The target is RsfS, a ribosomal silencing factor from Eubacteriales. The site is a largely hydrophobic surface where helices meet strands, bordered by loops and some charged side chains. The binder is a 120-residue nanobody, and both chains are numbered sequentially, with no antibody numbering scheme.

Target sequence: MDSKTMAMAAAKALYDRKGEHVDVIHVADMTIIADYMVLASGNSPIQVRALCDDLQEKMAEQGVDCIRLEGYASGRWIVCDYGDLLVHIFHKEEREFYNLERLWSDGGNVERYEG

Starting nanobody: QVQLQESGGGLVQPGGSLRLSCTASESISNTNVLGWYRQISGKERELVARIIVIFNKPDYSDSVKGRFTITRDNTKNTVYLQMNSLKRGDTAVYYCNADPSSDDSIEHIWGQGTQVTVSS

Structure prediction before any mutation:
Amino acid sequence: MDSKTMAMAAAKALYDRKGEHVDVIHVADMTIIADYMVLASGNSPIQVRALCDDLQEKMAEQGVDCIRLEGYASGRWIVCDYGDLLVHIFHKEEREFYNLERLWSDGGNVERYEG
Amino acid sequence: QVQLQESGGGLVQPGGSLRLSCTASESISNTNVLGWYRQISGKERELVARIIVIFNKPDYSDSVKGRFTITRDNTKNTVYLQMNSLKRGDTAVYYCNADPSSDDSIEHIWGQGTQVTVSS
Repeated sequence: MDSKTMAMAAAKALYDRKGEHVDVIHVADMTIIADYMVLASGNSPIQVRALCDDLQEKMAEQGVDCIRLEGYASGRWIVCDYGDLLVHIFHKEEREFYNLERLWSDGGNVERYEG
Repeated sequence: QVQLQESGGGLVQPGGSLRLSCTASESISNTNVLGWYRQISGKERELVARIIVIFNKPDYSDSVKGRFTITRDNTKNTVYLQMNSLKRGDTAVYYCNADPSSDDSIEHIWGQGTQVTVSS
């Protein structure tokens, strides 16, 4: 599965599980760490962890396994590493604090996933 | 229980330089983010520079890009902010910030702040 298809599958999984402000960012031209980043927010640490669990289940149904998780226990900022895709699931307050969109946006590489 | 101690603030003329240091009481290799924020009098605290560990990349606000450099020395649990070409608008209290990665009950950790004053 190519990196864009993985990114859209992740975005759909998070959106369908009621993740808020699901953004897809194409970063291949800015860094070598990934081709895409997907961001989503949850309203509580419990919801953030649930979003991560559902994401992993939905991606695994499509034959894509998470290579590495960071931050799962805290539920403040979870990073799900799929190689060419990094998925960031934030508690909403942490997302406002870090504002990663500002770091990776070039004005034309961010798409809000809306279904 | 992570504690942050800033040093290096002071009075400097426009165009001058200062180097701020922030030392953590525990290893900073376990933190996701280390950074510098500042509060200009009458304004809310704003980002200056940060290092996001998973990206291995410094992030700078537009107002300081090209003038300030953030670096990290994990062996000394220290993050540095080299501030060059200082302007009067850089006058502020500068705060070090860390986000411990492992405990969902802990707020962000802030130092007490160090005053930087750019004045002729």

All structures here are computer models, and all binding effects are predicted from them rather than measured.

At the start, the binder's CDR2 sets Phe55 among target Ile33, Met37, His88, Leu100, Leu103 and Trp104. Binder Val33 and Ile52 rest on target Trp77, while framework residues Tyr37 and Trp110 meet target Phe97. CDR3 reaches a more polar edge around target Ser74, Arg76 and Glu94. Each round mutates the best binder so far, called the reference, and is compared with it.

Round 1. What does Phe55Trp do in CDR2?

Result: Predicted affinity decreases. Phenylalanine fits among target Met37, His88, Trp104 and their neighbours, whereas the tryptophan variant cannot be placed reliably on the target. The larger double ring may be too bulky for this pocket.

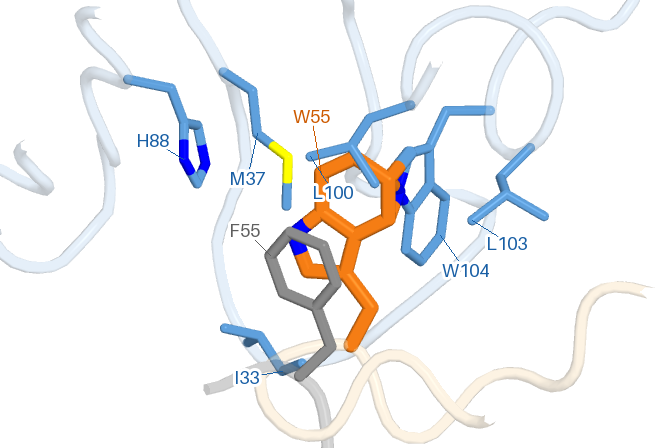
Phe55Trp, with the old side chain gray, the new one orange, and target Ile33, Met37, His88, Leu100, Leu103 and Trp104 blue. In every panel, a dashed line is a polar contact in that particular model; the description keeps to bonds found in a majority of the models.

Round 2. How does Ile54Leu + Asp59Leu + Asp103Asn fare?

Result: Computed binding goes down. In the reference, CDR2's Ile54 touches target Val79, its Asp59 forms a salt bridge with target Arg102, and CDR3's Asp103 grazes target Ser74. Leucine cannot make that salt bridge, a plausible cost, but the variant's binding arrangement is uncertain and no mutation is isolated.

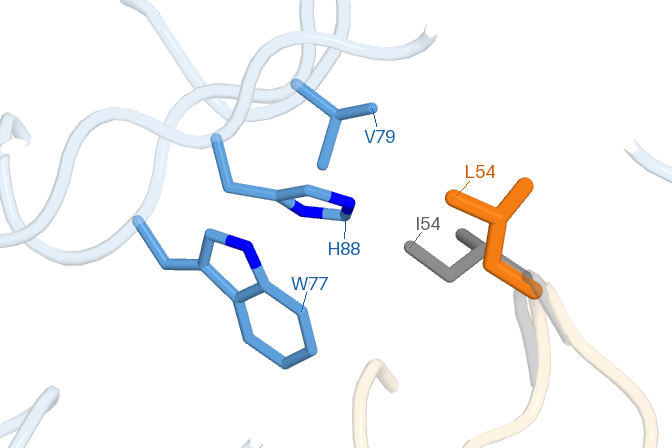
Ile54Leu beside target Trp77, Val79 and His88.

Round 3. What follows from Asp103His alone?

Result: Predicted affinity is about unchanged, and the reference stays. Aspartate only brushes target Ser74, and histidine lies just as lightly against target Ala73 and Ser74. Binder Ile106 gains packing against target Arg76 without evident benefit. This CDR3 position seems to contribute little directly.

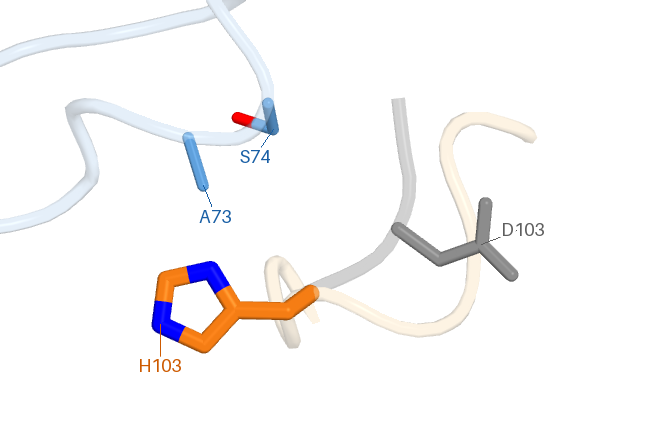
Asp103His near target Ala73 and Ser74.

Round 4. What is the effect of Val33Ile + Ile106Ala?

Result: The pair decreases predicted affinity. Val33 in CDR1 normally sits against target Trp77 and Tyr98, and the backbone of CDR3's Ile106 hydrogen-bonds to target Arg76. No dependable complex emerges for the variant. Isoleucine might crowd the aromatic rings, or alanine might loosen CDR3.

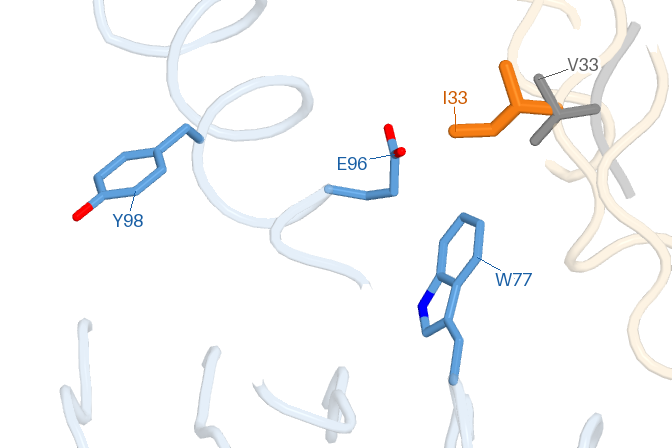
Val33Ile with target Trp77, Glu96 and Tyr98.

Round 5. How does the design respond to Ile54Ala + Phe55His?

Result: Computed binding goes down. These CDR2 positions supply the contact with target Val79 and the ring in the adjacent pocket. The variant has no trustworthy placement, but a shorter side chain and a smaller, more polar ring would probably bury less hydrophobic surface.

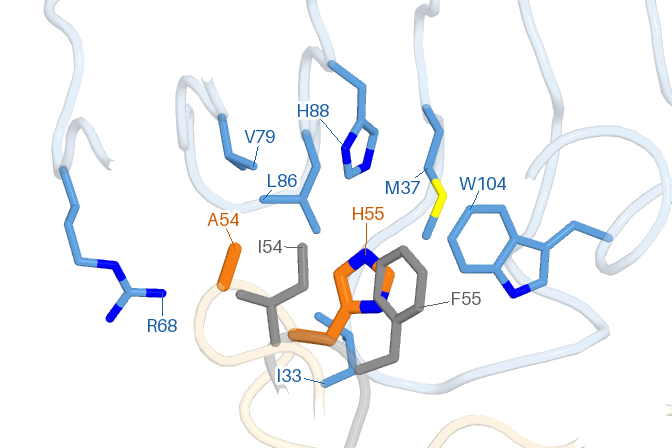
Ile54Ala + Phe55His amid target Ile33, Met37, Val79, Leu86, His88 and Trp104.

Round 6. What happens with Asp99Gln + Asp103Ser + His108Ser, all in CDR3?

Result: A decrease in predicted affinity follows. In the reference, binder Asp99 pairs with target Arg76 and hydrogen-bonds to target Tyr98, while binder His108 bonds to target Glu94 and lies against Phe97 and Tyr98. Removing that charge or that ring could matter, though the new interface is too uncertain to tell.

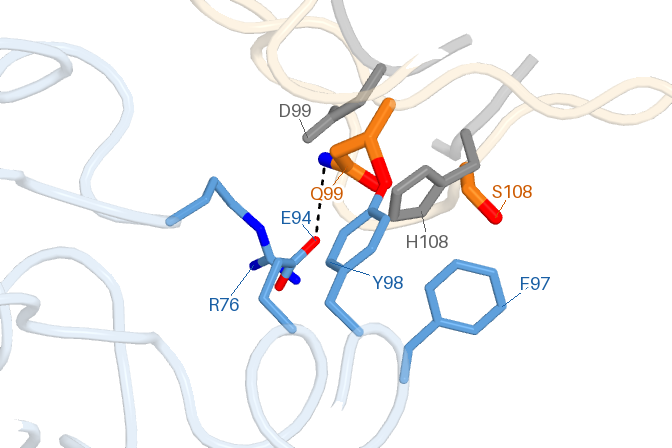
Asp99Gln + His108Ser facing target Arg76, Glu94, Phe97 and Tyr98.

Round 7. Where does Arg50Leu + Ser101Asp + Glu107Asp lead?

Result: Computed binding goes down. CDR2's Arg50 sits near the like charge of target Arg102, but also hydrogen-bonds to the backbone of target Tyr98. The two CDR3 residues hardly engage the target. Losing the arginine's bond may outweigh any relief from repulsion, although there is no convincing model of the variant complex to check.

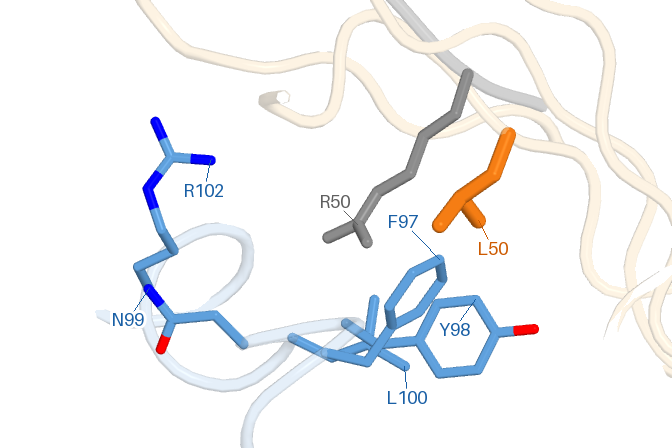
Arg50Leu alongside target Phe97, Tyr98 and Arg102.

Round 8. What does Lys57Ile do in CDR2?

Result: Computed binding holds about level, so lysine stays. Lysine lies along target Leu103 and Trp104, whereas isoleucine meets target Ile33 and Trp104. Binder Phe55 trades target Met37, Leu100 and Leu103 for Leu86, and binder Ile54 and Asp104 pick up target Glu70 and Pro45, respectively. Gains and losses appear to cancel.

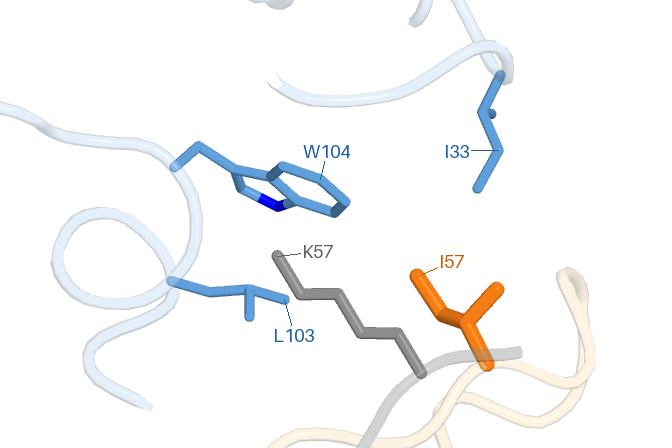
Lys57Ile with target Ile33, Leu103 and Trp104.

Round 9. How does Ile52Phe, in the same loop, turn out?

Result: Predicted affinity increases greatly, and this design becomes the reference. Isoleucine reaches only target Trp77, while phenylalanine extends to Tyr98, Leu100 and Leu103 as well. Binder Arg50 also gains a hydrogen bond to the backbone of target Phe97. The broad ring probably fills hydrophobic space that isoleucine leaves open.

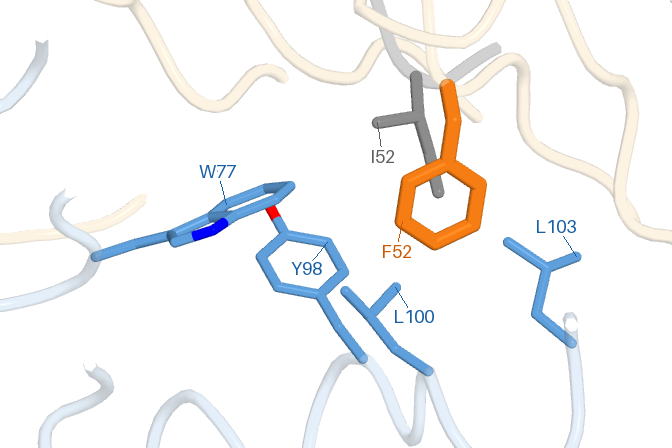
Ile52Phe among target Trp77, Tyr98, Leu100 and Leu103.

Round 10. What comes of Asp103Pro + Ser105Glu in CDR3?

Result: Computed binding goes down. Proline settles against target Ala73, replacing aspartate's faint contact with target Ser74. Glutamate, like the serine before it, only skims target Arg76. These contacts do not explain the decline.

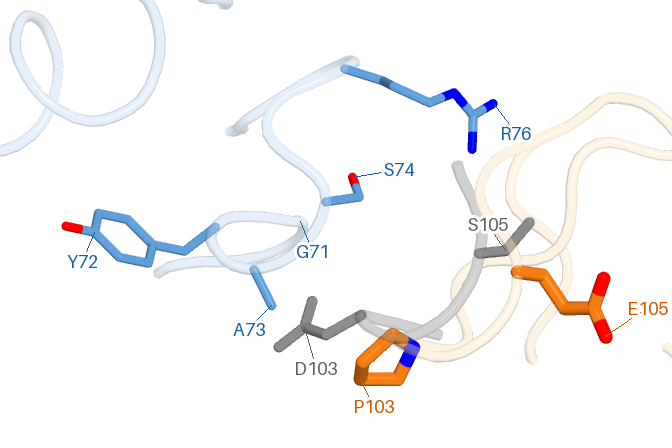
Asp103Pro + Ser105Glu by target Ala73, Ser74 and Arg76.

Round 11. How does Val33Trp + Asp103Val + His108Tyr compare with the reference?

Result: Predicted affinity decreases sharply. Binder Val33 already adjoins target Trp77 and Tyr98, and binder His108 adjoins target Glu94, Phe97 and Tyr98; binder Asp103 is peripheral. The variant finds no reliable fit, perhaps because one or both of the larger rings overfill occupied space.

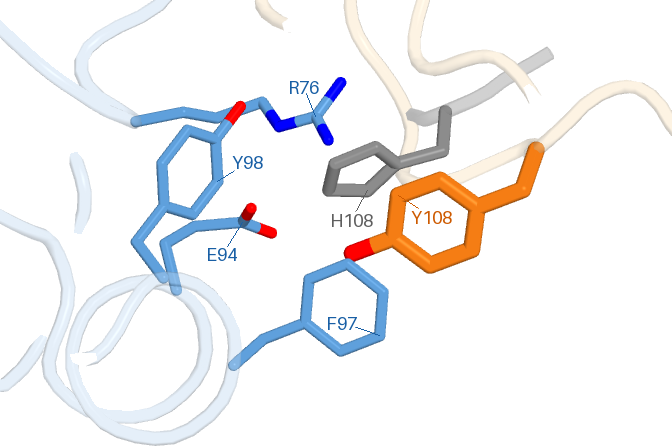
His108Tyr with target Arg76, Glu94, Phe97 and Tyr98.

Round 12. What about Ile54Met + Phe55Leu + Asp103Glu?

Result: Computed binding goes down steeply. Methionine keeps target Val79 but gives up Trp77, and glutamate stays marginal at target Ser74. Leucine retains only target Leu100 and Trp104 from the pocket, and binder Asp99 loses its salt bridge to target Arg76. An underfilled pocket is a likely contributor, though it is not tested alone.

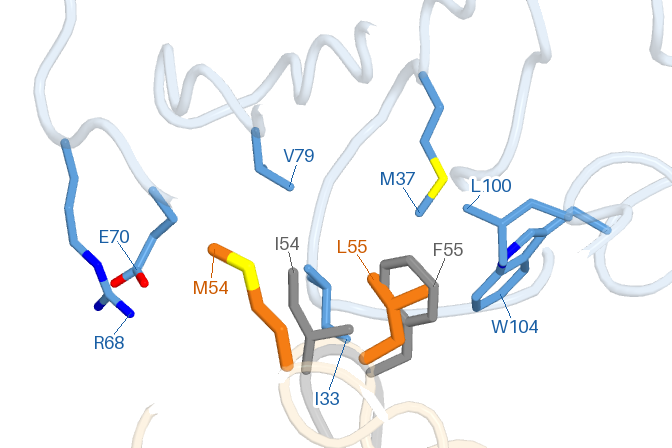
Ile54Met + Phe55Leu near target Ile33, Met37, Val79, Leu100 and Trp104.

Round 13. What is the outcome of Val33Ser + Ser105Thr?

Result: There is a large decrease in predicted affinity. Serine lacks the methyl groups that valine presents to target Trp77 and Tyr98, whereas binder Ser105 has only a glancing contact with target Arg76 to lose. That points tentatively to the CDR1 mutation, but the variant's position on the target is unresolved.

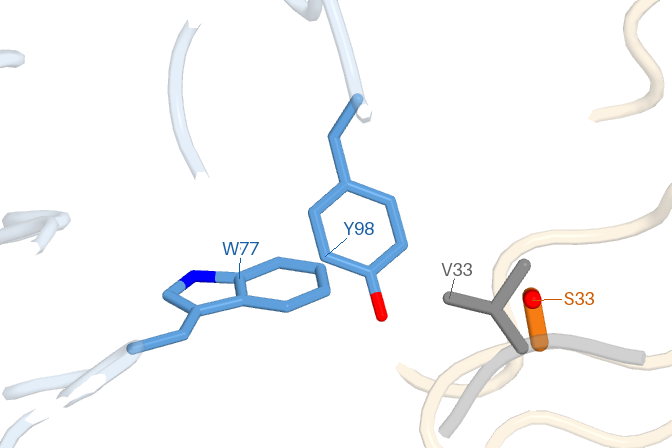
Val33Ser beside target Trp77 and Tyr98.

Round 14. What happens with Val33Thr + Ser101Asp + Ser102Thr?

Result: Computed binding goes up markedly, and all three mutations enter the reference. Binder Thr33 keeps target Tyr98 but leaves Trp77, while binder Asn32 now lies against both rings and hydrogen-bonds to the tyrosine. In CDR3, where neither serine had a lasting contact, Asp101 hydrogen-bonds to target Ser74 and Thr102 brushes it.

The gain comes despite losing the packing of binder Ile54 on target Trp77 and binder His108 on target Tyr98, and the salt bridge from binder Asp99 to target Arg76. Threonine's valine-like shape and the new hydrogen bonds may compensate, but the credit belongs to the set.

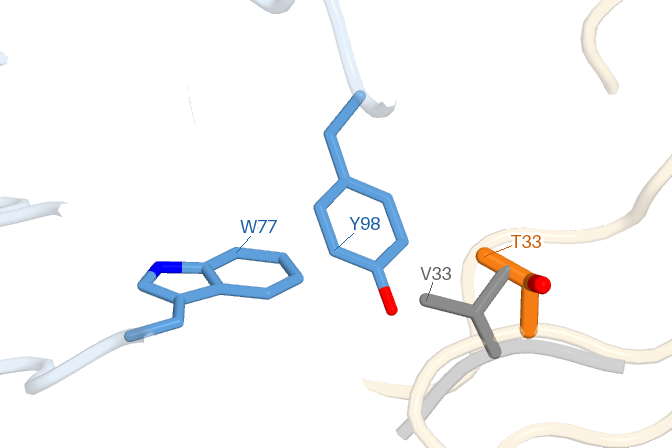
Val33Thr beside target Trp77 and Tyr98.

Round 15. How does Asn32Asp + Asp104Leu fare?

Result: Predicted affinity decreases greatly. CDR1's Asn32 engages target Trp77 and Tyr98 in the reference, while CDR3's Asp104 now scarcely reaches target Ser74. The variant yields no credible complex. Aspartate may be the problem, since it removes a hydrogen-bond donor and puts a charge against aromatic rings, but leucine could contribute.

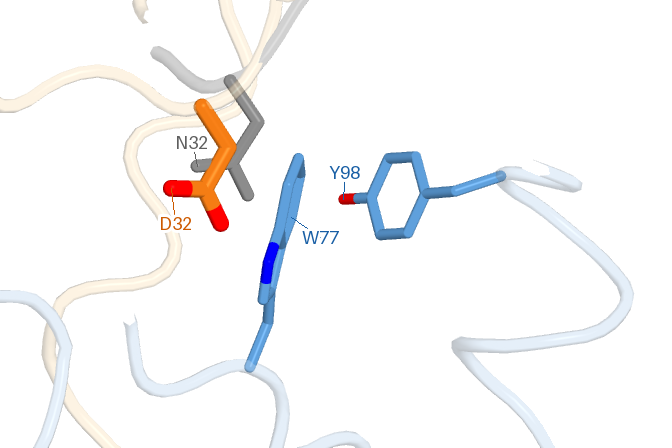
Asn32Asp next to target Trp77 and Tyr98.

Round 16. What does Ile54Leu + Asp104Thr do?

Result: The pair increases predicted affinity and is carried forward. Leucine meets target Val79 as isoleucine does, and threonine remains at the fringe of target Ser74. A backbone hydrogen bond between binder Asp103 and target Ser74 disappears, so the contacts leave the gain unexplained. Ile54Leu also appears in round 2, showing that one mutation can belong to both a losing and a winning set.

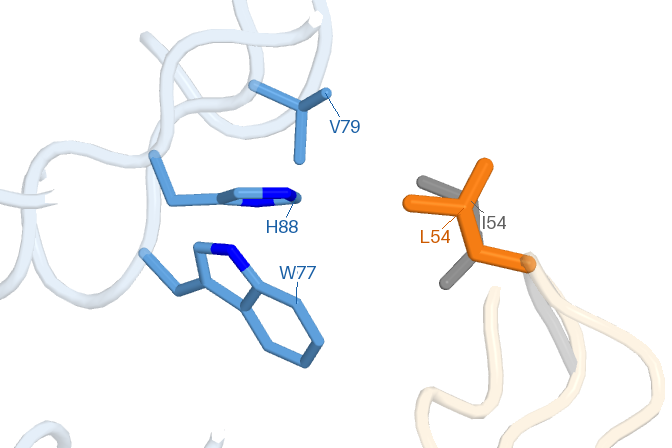
Ile54Leu with target Trp77, Val79 and His88.

Round 17. What is the effect of Lys57Thr in CDR2?

Result: Computed binding goes down. Threonine still touches target Leu103 and Trp104, but binder Phe55 exchanges target Leu103 for Trp77, and binder Asp103 regains its backbone bond to target Ser74. Lysine may help seat the phenylalanine. However, isoleucine also alters that ring's contacts in round 8 without a net cost, so the explanation is incomplete.

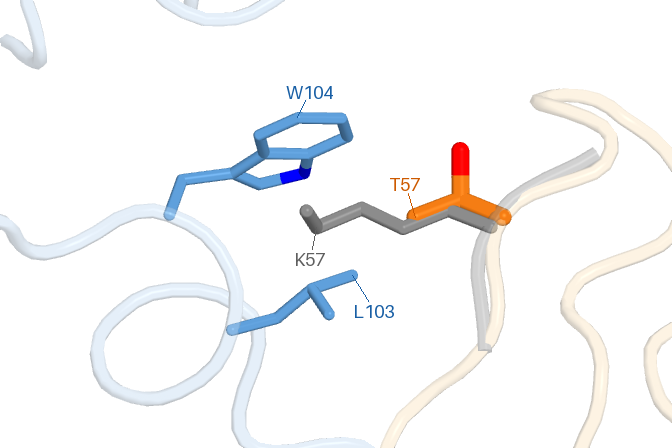
Lys57Thr against target Leu103 and Trp104.

Round 18. How does the design respond to Asp103Phe + Ser105Lys in CDR3?

Result: Predicted affinity decreases substantially. Phenylalanine makes firmer contact with target Ala73, but lysine loses serine's light touch on target Ser74 and Arg76. Binder Tyr37 also parts from target Phe97. A more positive loop may sit poorly near target Arg76, although the mutations are not separated.

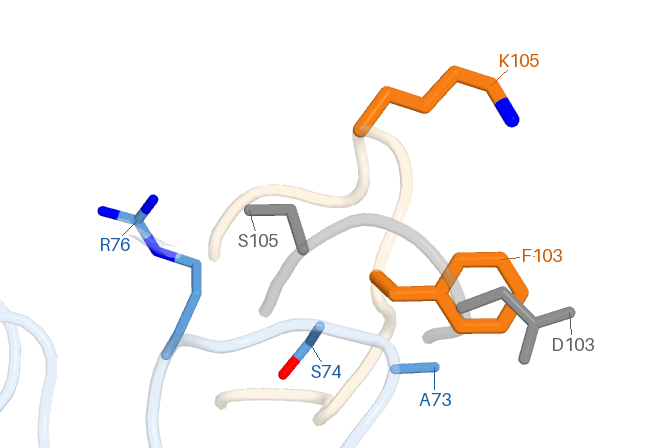
Asp103Phe + Ser105Lys near target Ala73, Ser74 and Arg76.

Round 19. What follows from Phe55Leu + Asp103Pro + Thr104Ser?

Result: Computed binding goes down by a wide margin. In the pocket, leucine holds only target Leu100. In CDR3, proline stays marginal and serine loses the faint contact with target Ser74. Binder Leu54 gains target Glu70, evidently without making up the loss. As in round 12, the missing phenyl ring is the likeliest cause.

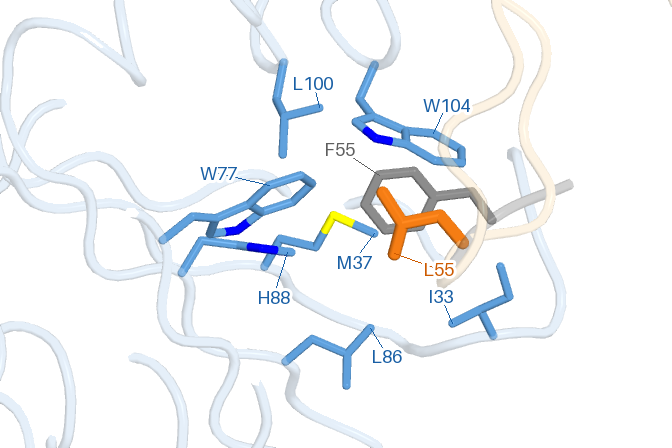
Phe55Leu amid target Ile33, Met37, His88, Leu100 and Trp104.

The best design overall is the reference from round 16, carrying Val33Thr + Ile52Phe + Ile54Leu + Ser101Asp + Ser102Thr + Asp104Thr. Its predicted affinity is far above that of the start, and its interface is modelled with confidence.

Final nanobody: QVQLQESGGGLVQPGGSLRLSCTASESISNTNTLGWYRQISGKERELVARIFVLFNKPDYSDSVKGRFTITRDNTKNTVYLQMNSLKRGDTAVYYCNADPDTDTSIEHIWGQGTQVTVSS

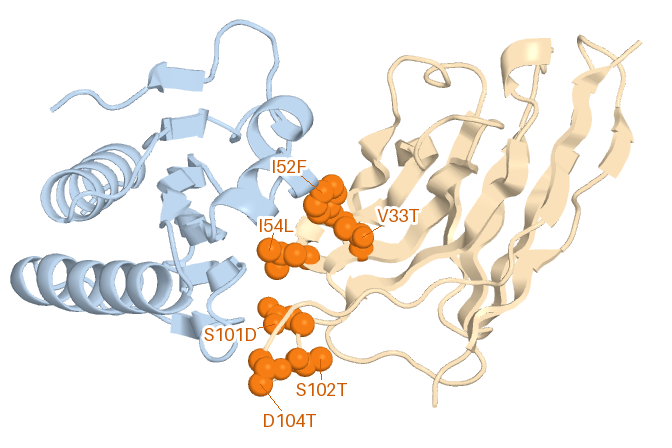
The whole final complex, with the target pale blue, the binder pale orange and side chains that differ from the start as orange spheres.

The predictions favor a binder built around phenylalanines at CDR2 positions 52 and 55. Phe52, the only gain traced to a single mutation, spans target Trp77, Tyr98, Leu100 and Leu103, while Phe55 fills the pocket by target Met37, His88 and Trp104. Around them, binder Leu54 covers target Val79, and lysine or isoleucine at binder position 57 covers target Trp104. In CDR1, the preference appears to be for neutral Asn32 and a small, branched residue such as Thr33 against target Tyr98.

The favored design surrounds this core with polar links: binder Arg50 to the backbone of target Phe97 and Tyr98, binder Asp59 to target Arg102, binder Asp99 to target Tyr98, and binder Asp101 to target Ser74. Binder Tyr37 and His108 rest against target Phe97. None of these supporting residues is tested alone.

On the binder, the predictions argue against tryptophan at 55 and threonine at 57. With less certainty, because the mutations come in groups, they also disfavor leucine or histidine at 55, a negative charge at 32, serine or anything larger than valine at 33, and charged residues at 105. Extra hydrophobic contact from binder position 103 brings no computed benefit in the combinations tried, so a close fit to the target's aromatic and leucine-rich center appears to matter more.